# Designing a minibinder against a HigA antidote protein

The target is a HigA-family addiction module antidote protein from Leptolyngbyaceae.

Target sequence: MTETRFNHLPLCDRPMPAAEVIKDMYMEDMSGAQLATAIDVSASTVSRMLNGKSALTPELAIKICAHIGGSPAVLMRIETEYRLAIAQLETDTSKIKPRELVTA

Starting minibinder: MRASAEVLEEAMVRVLMLLAPFPELPSLQEIKYYLELYFQGGFAPPGERPTEEDIEAMAEKILRILERRRARRAA

This is the structural model for those sequences.
Amino acid sequence: MTETRFNHLPLCDRPMPAAEVIKDMYMEDMSGAQLATAIDVSASTVSRMLNGKSALTPELAIKICAHIGGSPAVLMRIETEYRLAIAQLETDTSKIKPRELVTA
Amino acid sequence: MRASAEVLEEAMVRVLMLLAPFPELPSLQEIKYYLELYFQGGFAPPGERPTEEDIEAMAEKILRILERRRARRAA
């Protein structure tokens, strides 16, 4: 069993999308419509991301952080983890055989 | 060396994510404890250390966020 650098601190066992982090950390007194106007992005694009209907993209993360602060890199790591966790629940790998190690 | 703003932000987010599912609000001291474990546990780049003032500020922000989350769910 492969250990990671995080094996001694409990990790969140329920993944959280970056949209929840954005709302919690940065949108205390702001609506999605206000955010969309501020970053010159359509209200539907921001709404879909904040409501979980679409993934946070790098371009959107950069625009959001330019307005409200924070790090696009942090948000993208969180979003990637969330998307991978969801994909793992939905992707059947039972018929995929691991590659055998080839020695010289 | 003192932890960068990005490292402090990620620590806050990770500890928030850990604590947000719990039904009871943690105390400020409990939040500070989890932040200290984050840095002592190697989840941050080696050699980047928060000051005590950094820990206090992060914990206070996490507590405010958790309080707001409870208020949103109650409304």

All structures and binding outcomes here are computed, and none has been measured.

## The binder's second helix and adjoining loop

In terms of predicted binding, Y33D+L37G is neither a gain nor a loss relative to the starting design, which remains the running best. Binder position 33 has no steady contact before or after. Glycine removes L37's packing on target L9, but binder L18 moves from target P10 to L9, perhaps compensating.

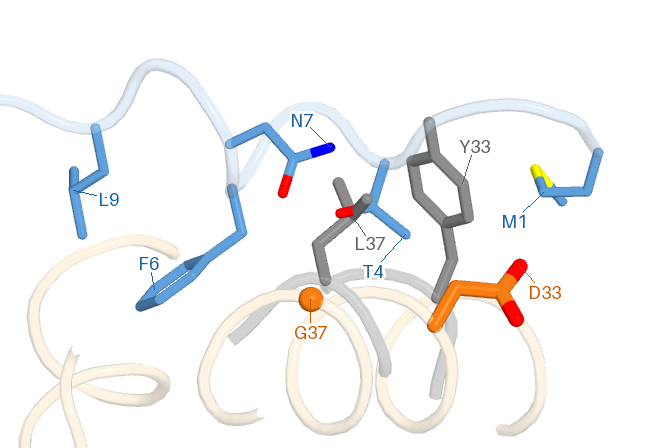
Y33D+L37G near target F6 and L9, with old side chains gray, new ones orange and target residues blue. In every panel, a dashed line is a polar contact in that particular model; the description keeps to bonds found in a majority of the models.

The model says G41A+G42A greatly weakens the interface, and it finds no reliable pose. Neither binder glycine has a steady target contact, so lost contacts cannot explain this. Glycine permits backbone angles that other residues resist, which may matter where helix 2 ends.

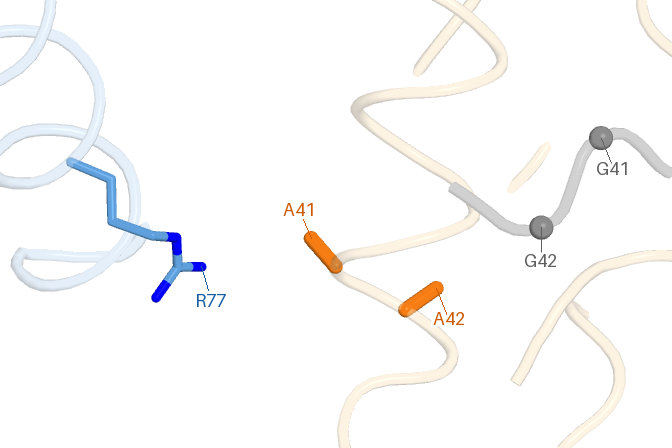
G41A+G42A laid onto the earlier design's pose, with target R77.

## The first helix and its supporting contacts

Candidate E10R+G42I is predicted to bind far more loosely than the running best, and its placement is uncertain. Binder E10 packs on target V74 and forms a salt bridge with R77, so arginine would put like charges together. Another loss of the loop glycine could also be responsible.

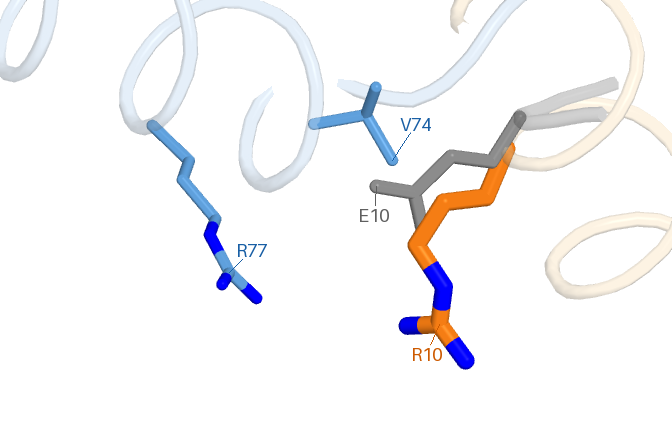
E10R with target V74 and R77.

For E10A+M17Q, predicted binding is much lower, again without a dependable pose. Alanine cannot make the salt bridge to target R77, and glutamine puts a polar amide where binder M17 lies against hydrophobic target M16 and I78. Either could be costly.

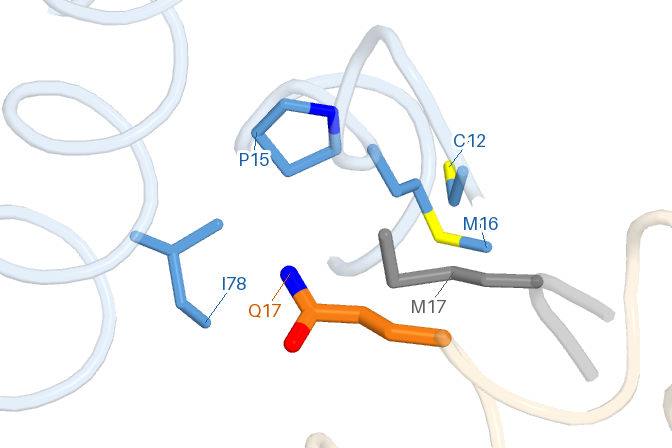
M17Q with target M16 and I78.

E9Y+V13E is a large step backward in predicted binding, and the model cannot place it confidently. Binder E9 hydrogen-bonds to target Y26 and the S71 backbone, an arrangement bulky tyrosine could disturb. Binder V13 sits among target V21, M25 and I78, where burying a charge would probably be expensive.

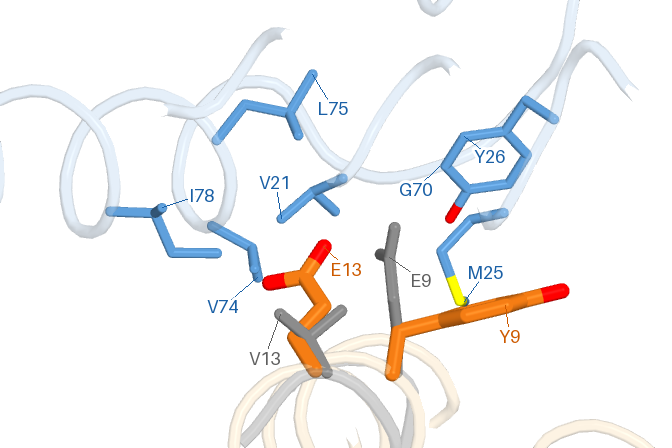
E9Y+V13E laid onto the earlier design's pose, with target V21, M25, Y26 and I78.

According to the model, L37I+F43L leaves the interface about as strong, so the running best stands. Binder position 37, on helix 2, loses its packing on target L9, while loop position 43 only grazes target L11 with either side chain. As with L37G, this position's contact with L9 appears dispensable.

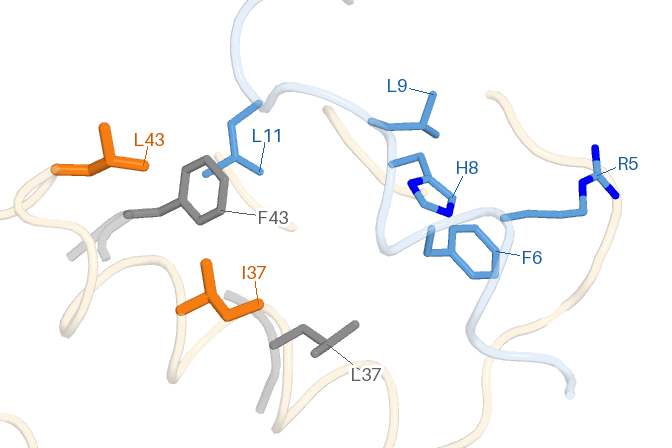
L37I+F43L with target L9 and L11.

Candidate R14E+L16D is expected to bind far more loosely, with no trustworthy pose. Reversing binder R14's charge might ease repulsion from target R77, but it sacrifices a salt bridge to target E81. Aspartate at binder position 16 would replace hydrophobic packing on target M25 with a negative charge near D24.

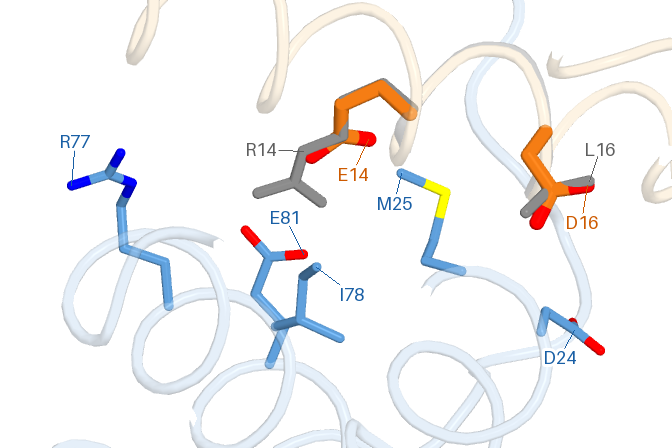
R14E+L16D laid onto the earlier design's pose, with target D24, M25, R77 and E81.

## The hydrophobic patch and the third helix

For M17Q+R68G, computed binding is lower, and the pose shifts. Binder Q17 still touches target M16 but loses I78. On helix 3, glycine gives up R68's salt bridge to target E28 and its hydrogen bond to the D24 backbone. Both losses plausibly contribute.

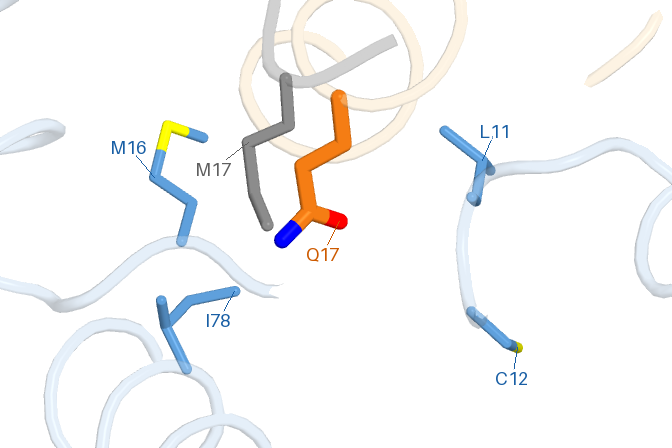
M17Q with target M16 and I78.

In terms of predicted binding, V13I+E30Q is an improvement, and it becomes the running best. Binder I13 meets the same target V21, M25 and I78 as valine, and its extra carbon may fill the space better. Q30, on helix 2, brushes target F6. The pose also shifts and binder E6 loses its salt bridge to target R77, so the gain is hard to assign.

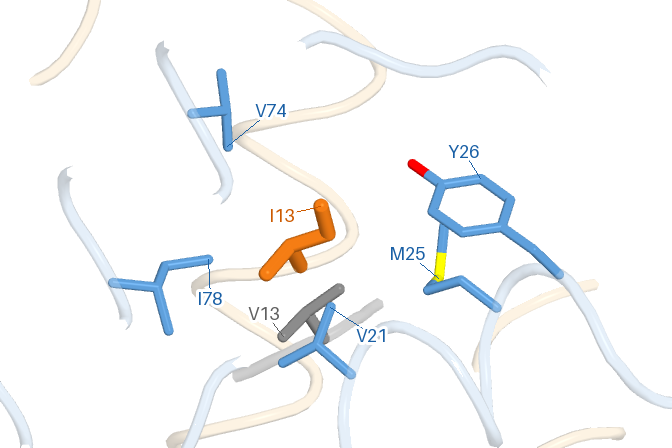
V13I with target V21, M25 and I78.

The model says E9Q+R68K weakens the interface. Binder Q9 keeps the hydrogen bond to target Y26 and adds contacts with G70, S71 and V74. K68 keeps the salt bridge to target E28 but loses the packing there and the hydrogen bond to D24's backbone. Arginine's broader head may suit this site better, though binder M17 also slips off target I78.

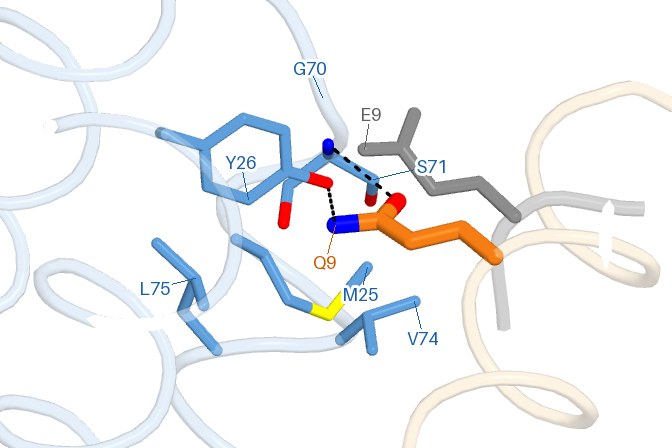
E9Q with target Y26, G70, S71 and V74.

Candidate A5P+L16W is predicted to bind more tightly and takes over as the running best. Binder position 5, early in helix 1, has no steady contact either way. Where L16 now only skims target D24 and M25, tryptophan packs against both and reaches target M16 and V21. The large ring is the likelier source of the gain, although it is not tested alone.

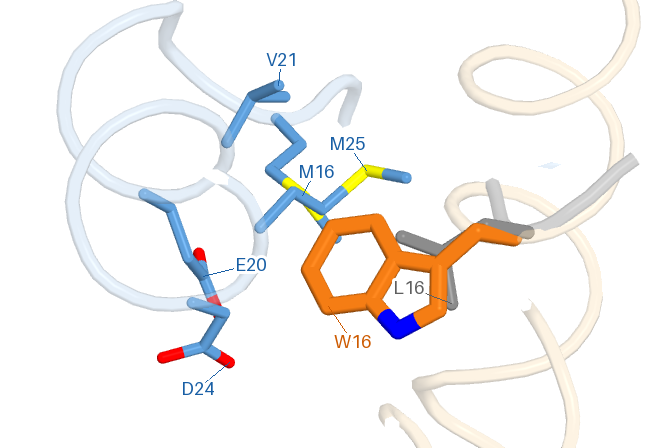
L16W with target M16, V21, D24 and M25.

## The charged borders of the patch

For E10I+P26W, predicted binding is much lower. Binder I10 packs on target V74 and R77 but cannot pair with the arginine's charge, and binder R68 loses its salt bridge to target E28. Binder loop position 26 makes no steady target contact as either proline or tryptophan. Packing seems a poor replacement for E10's charge, though removing the proline could also matter.

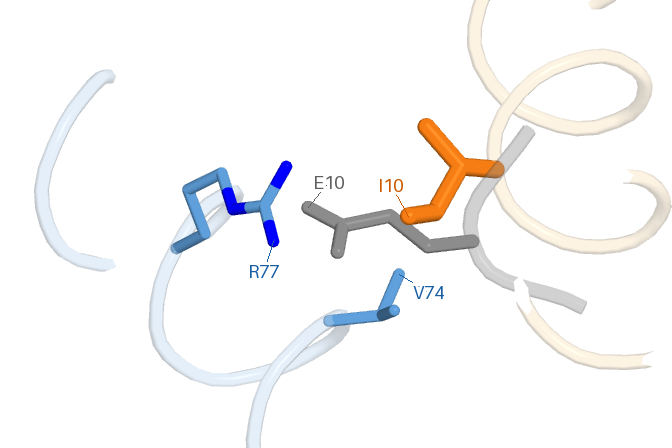
E10I with target V74 and R77.

E10I+M17Q is a large step backward in modelled binding. The salt bridge to target R77 disappears again, and the pose shifts. Binder Q17 retains target M16 but leaves V21 and I78, suggesting that glutamine cannot stand in for methionine on this nonpolar surface.

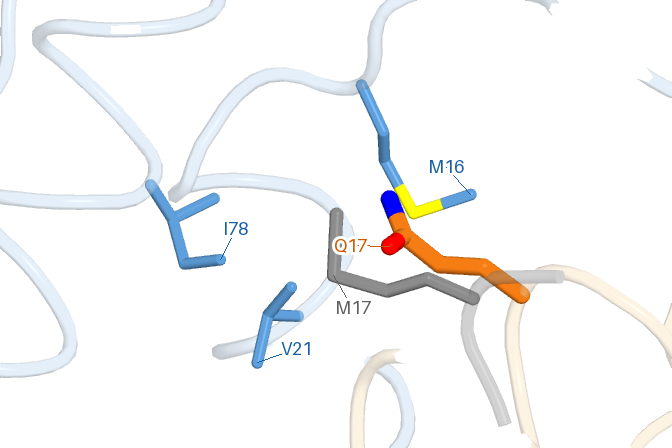
M17Q with target M16, V21 and I78.

The model finds that R14Q+R69Q greatly weakens the interface. Binder Q14 trades the salt bridge to target E81 for hydrogen bonds to the backbone of target L11 and C12. On helix 3, Q69 loses the salt bridges to target E20 and D24. The pose shifts too, and the new hydrogen bonds apparently do not repay the lost charge pairs.

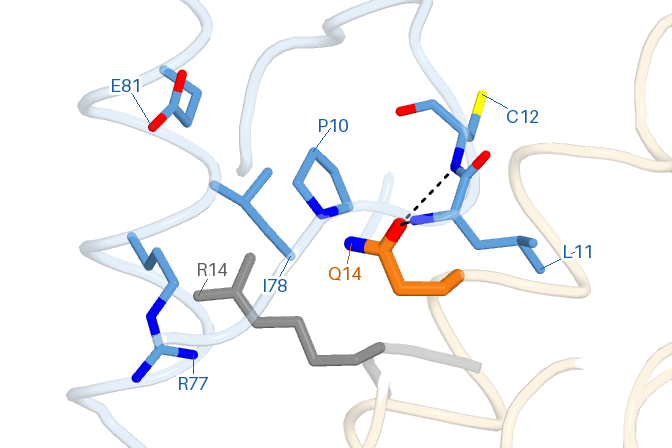
R14Q with target L11, C12 and E81.

Candidate I13V+R69H is expected to bind more loosely than the running best. Binder V13 keeps isoleucine's partners, target V21, M25 and Y26, with less bulk. H69, shorter than arginine and mostly neutral, loses the salt bridges to target E20 and D24. That is the clearer change, but the smaller valine may share the cost.

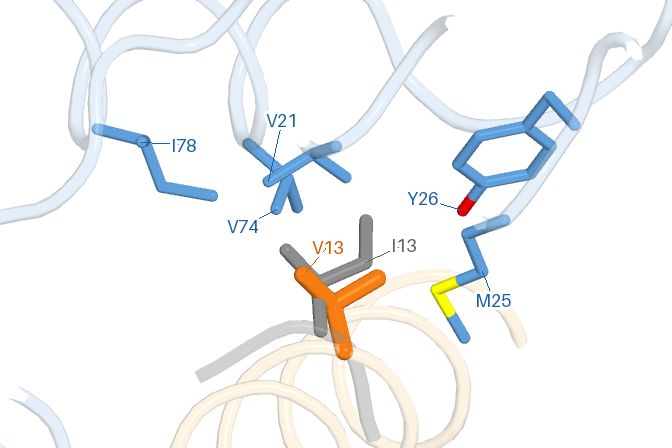
I13V with target V21, M25 and Y26.

For E10Q+E24Q, computed binding is much lower, and the pose moves. Binder position 24, in a loop, has no steady contact before or after. Binder Q10 still packs on target V74 and hydrogen-bonds to R77. Because glutamine keeps nearly the same shape as glutamate, this points toward the charge itself, although both substitutions remove one.

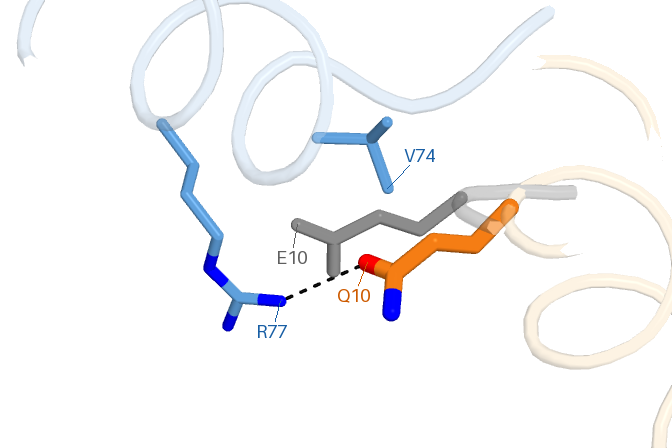
E10Q with target V74 and R77.

In terms of predicted binding, E10K+Q30F falls far behind the running best, and no convincing pose emerges. Lysine at binder position 10 would face target R77 with a like charge. Binder Q30 has no steady contact in the running best, so the effect of phenylalanine there is unclear.

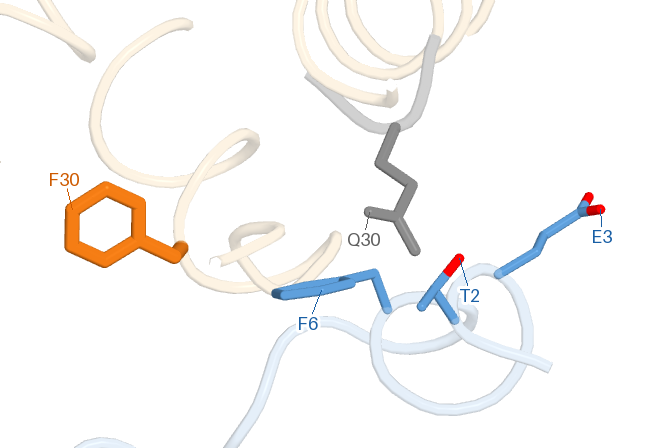
Q30F laid onto the earlier design's pose, with target T2, E3 and F6.

The model says E6D+E10S weakens the interface considerably. Both substitutions shorten side chains on helix 1. Binder D6 loses the hydrogen bond to target S71 and hardly reaches it, while S10 loses the salt bridge to target R77 and only grazes V74. Reach may matter here as well as charge.

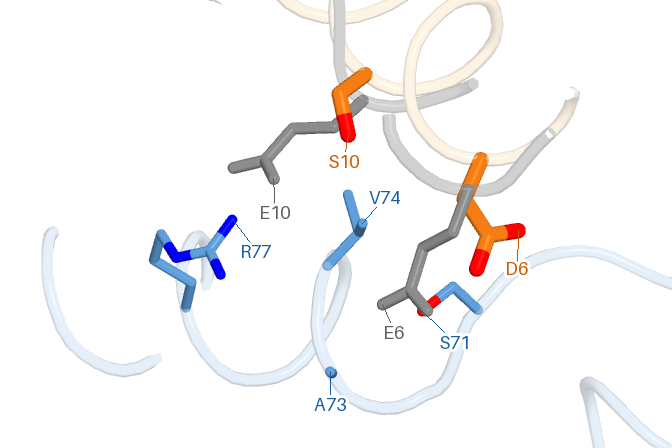
E6D+E10S with target S71, V74 and R77.

## The surface around target D24 and M25

Candidate W16Y+I65T is predicted to bind more tightly and becomes the running best. Binder Y16 gives up target V21 but keeps packing on M16, D24 and M25, and adds a hydrogen bond to D24. On helix 3, T65 touches target D24 as well as M25, and elsewhere binder E6 regains its salt bridge to target R77. Side chains combining a hydroxyl with a nonpolar surface may suit this border, though their contributions cannot be separated.

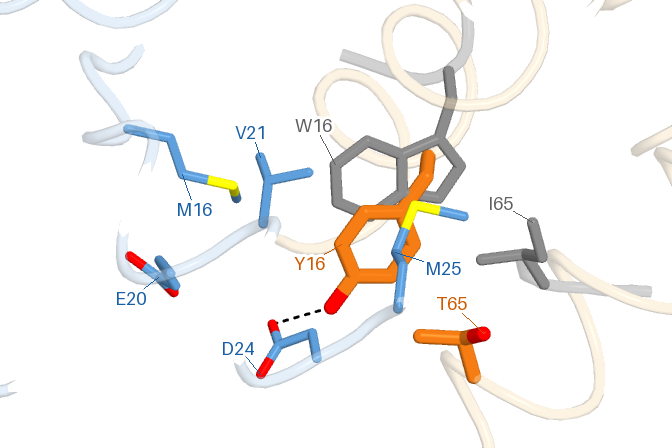
W16Y+I65T with target M16, V21, D24 and M25.

## What the target asks of a binder

The best design overall carries A5P+V13I+L16Y+E30Q+I65T. It is predicted to bind far better than the starting design, with a confidently modelled interface.

Final minibinder: MRASPEVLEEAMIRVYMLLAPFPELPSLQQIKYYLELYFQGGFAPPGERPTEEDIEAMAEKILRTLERRRARRAA

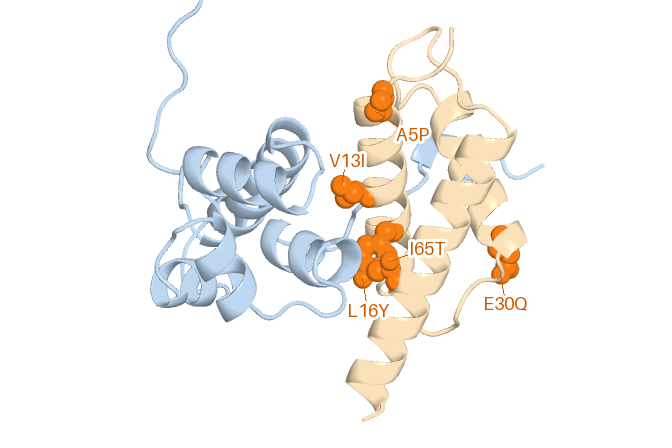
The final complex, with the target pale blue, the binder pale orange and side chains that differ from the start as orange spheres.

Every candidate changes two residues, so the lessons for single positions are inferences. The predictions favor a hydrophobic center on helix 1, with binder M12, I13 and M17 together covering target M16, V21, M25 and I78. At its edge, they favor an aromatic residue at binder position 16, especially tyrosine bonding to target D24, alongside threonine at 65.

Around that center, the predictions favor complementary charges. Binder E10 pairs with target R77, and every candidate that replaces it fares far worse. Binder E6 and E9 add contacts around target S71 and Y26, while binder R14 pairs with target E81. On helix 3, binder K61, R68, R69 and R72 meet the acidic target residues E20, D24 and E28.

Binder positions 33, 37 and 43 appear tolerant of the substitutions tried. The predictions argue against putting acidic residues at 13 or 16, glutamine at 17, or anything tested other than glutamate at 10. They also discourage replacing the arginines at 14, 68 and 69, or disturbing the glycines at the end of helix 2.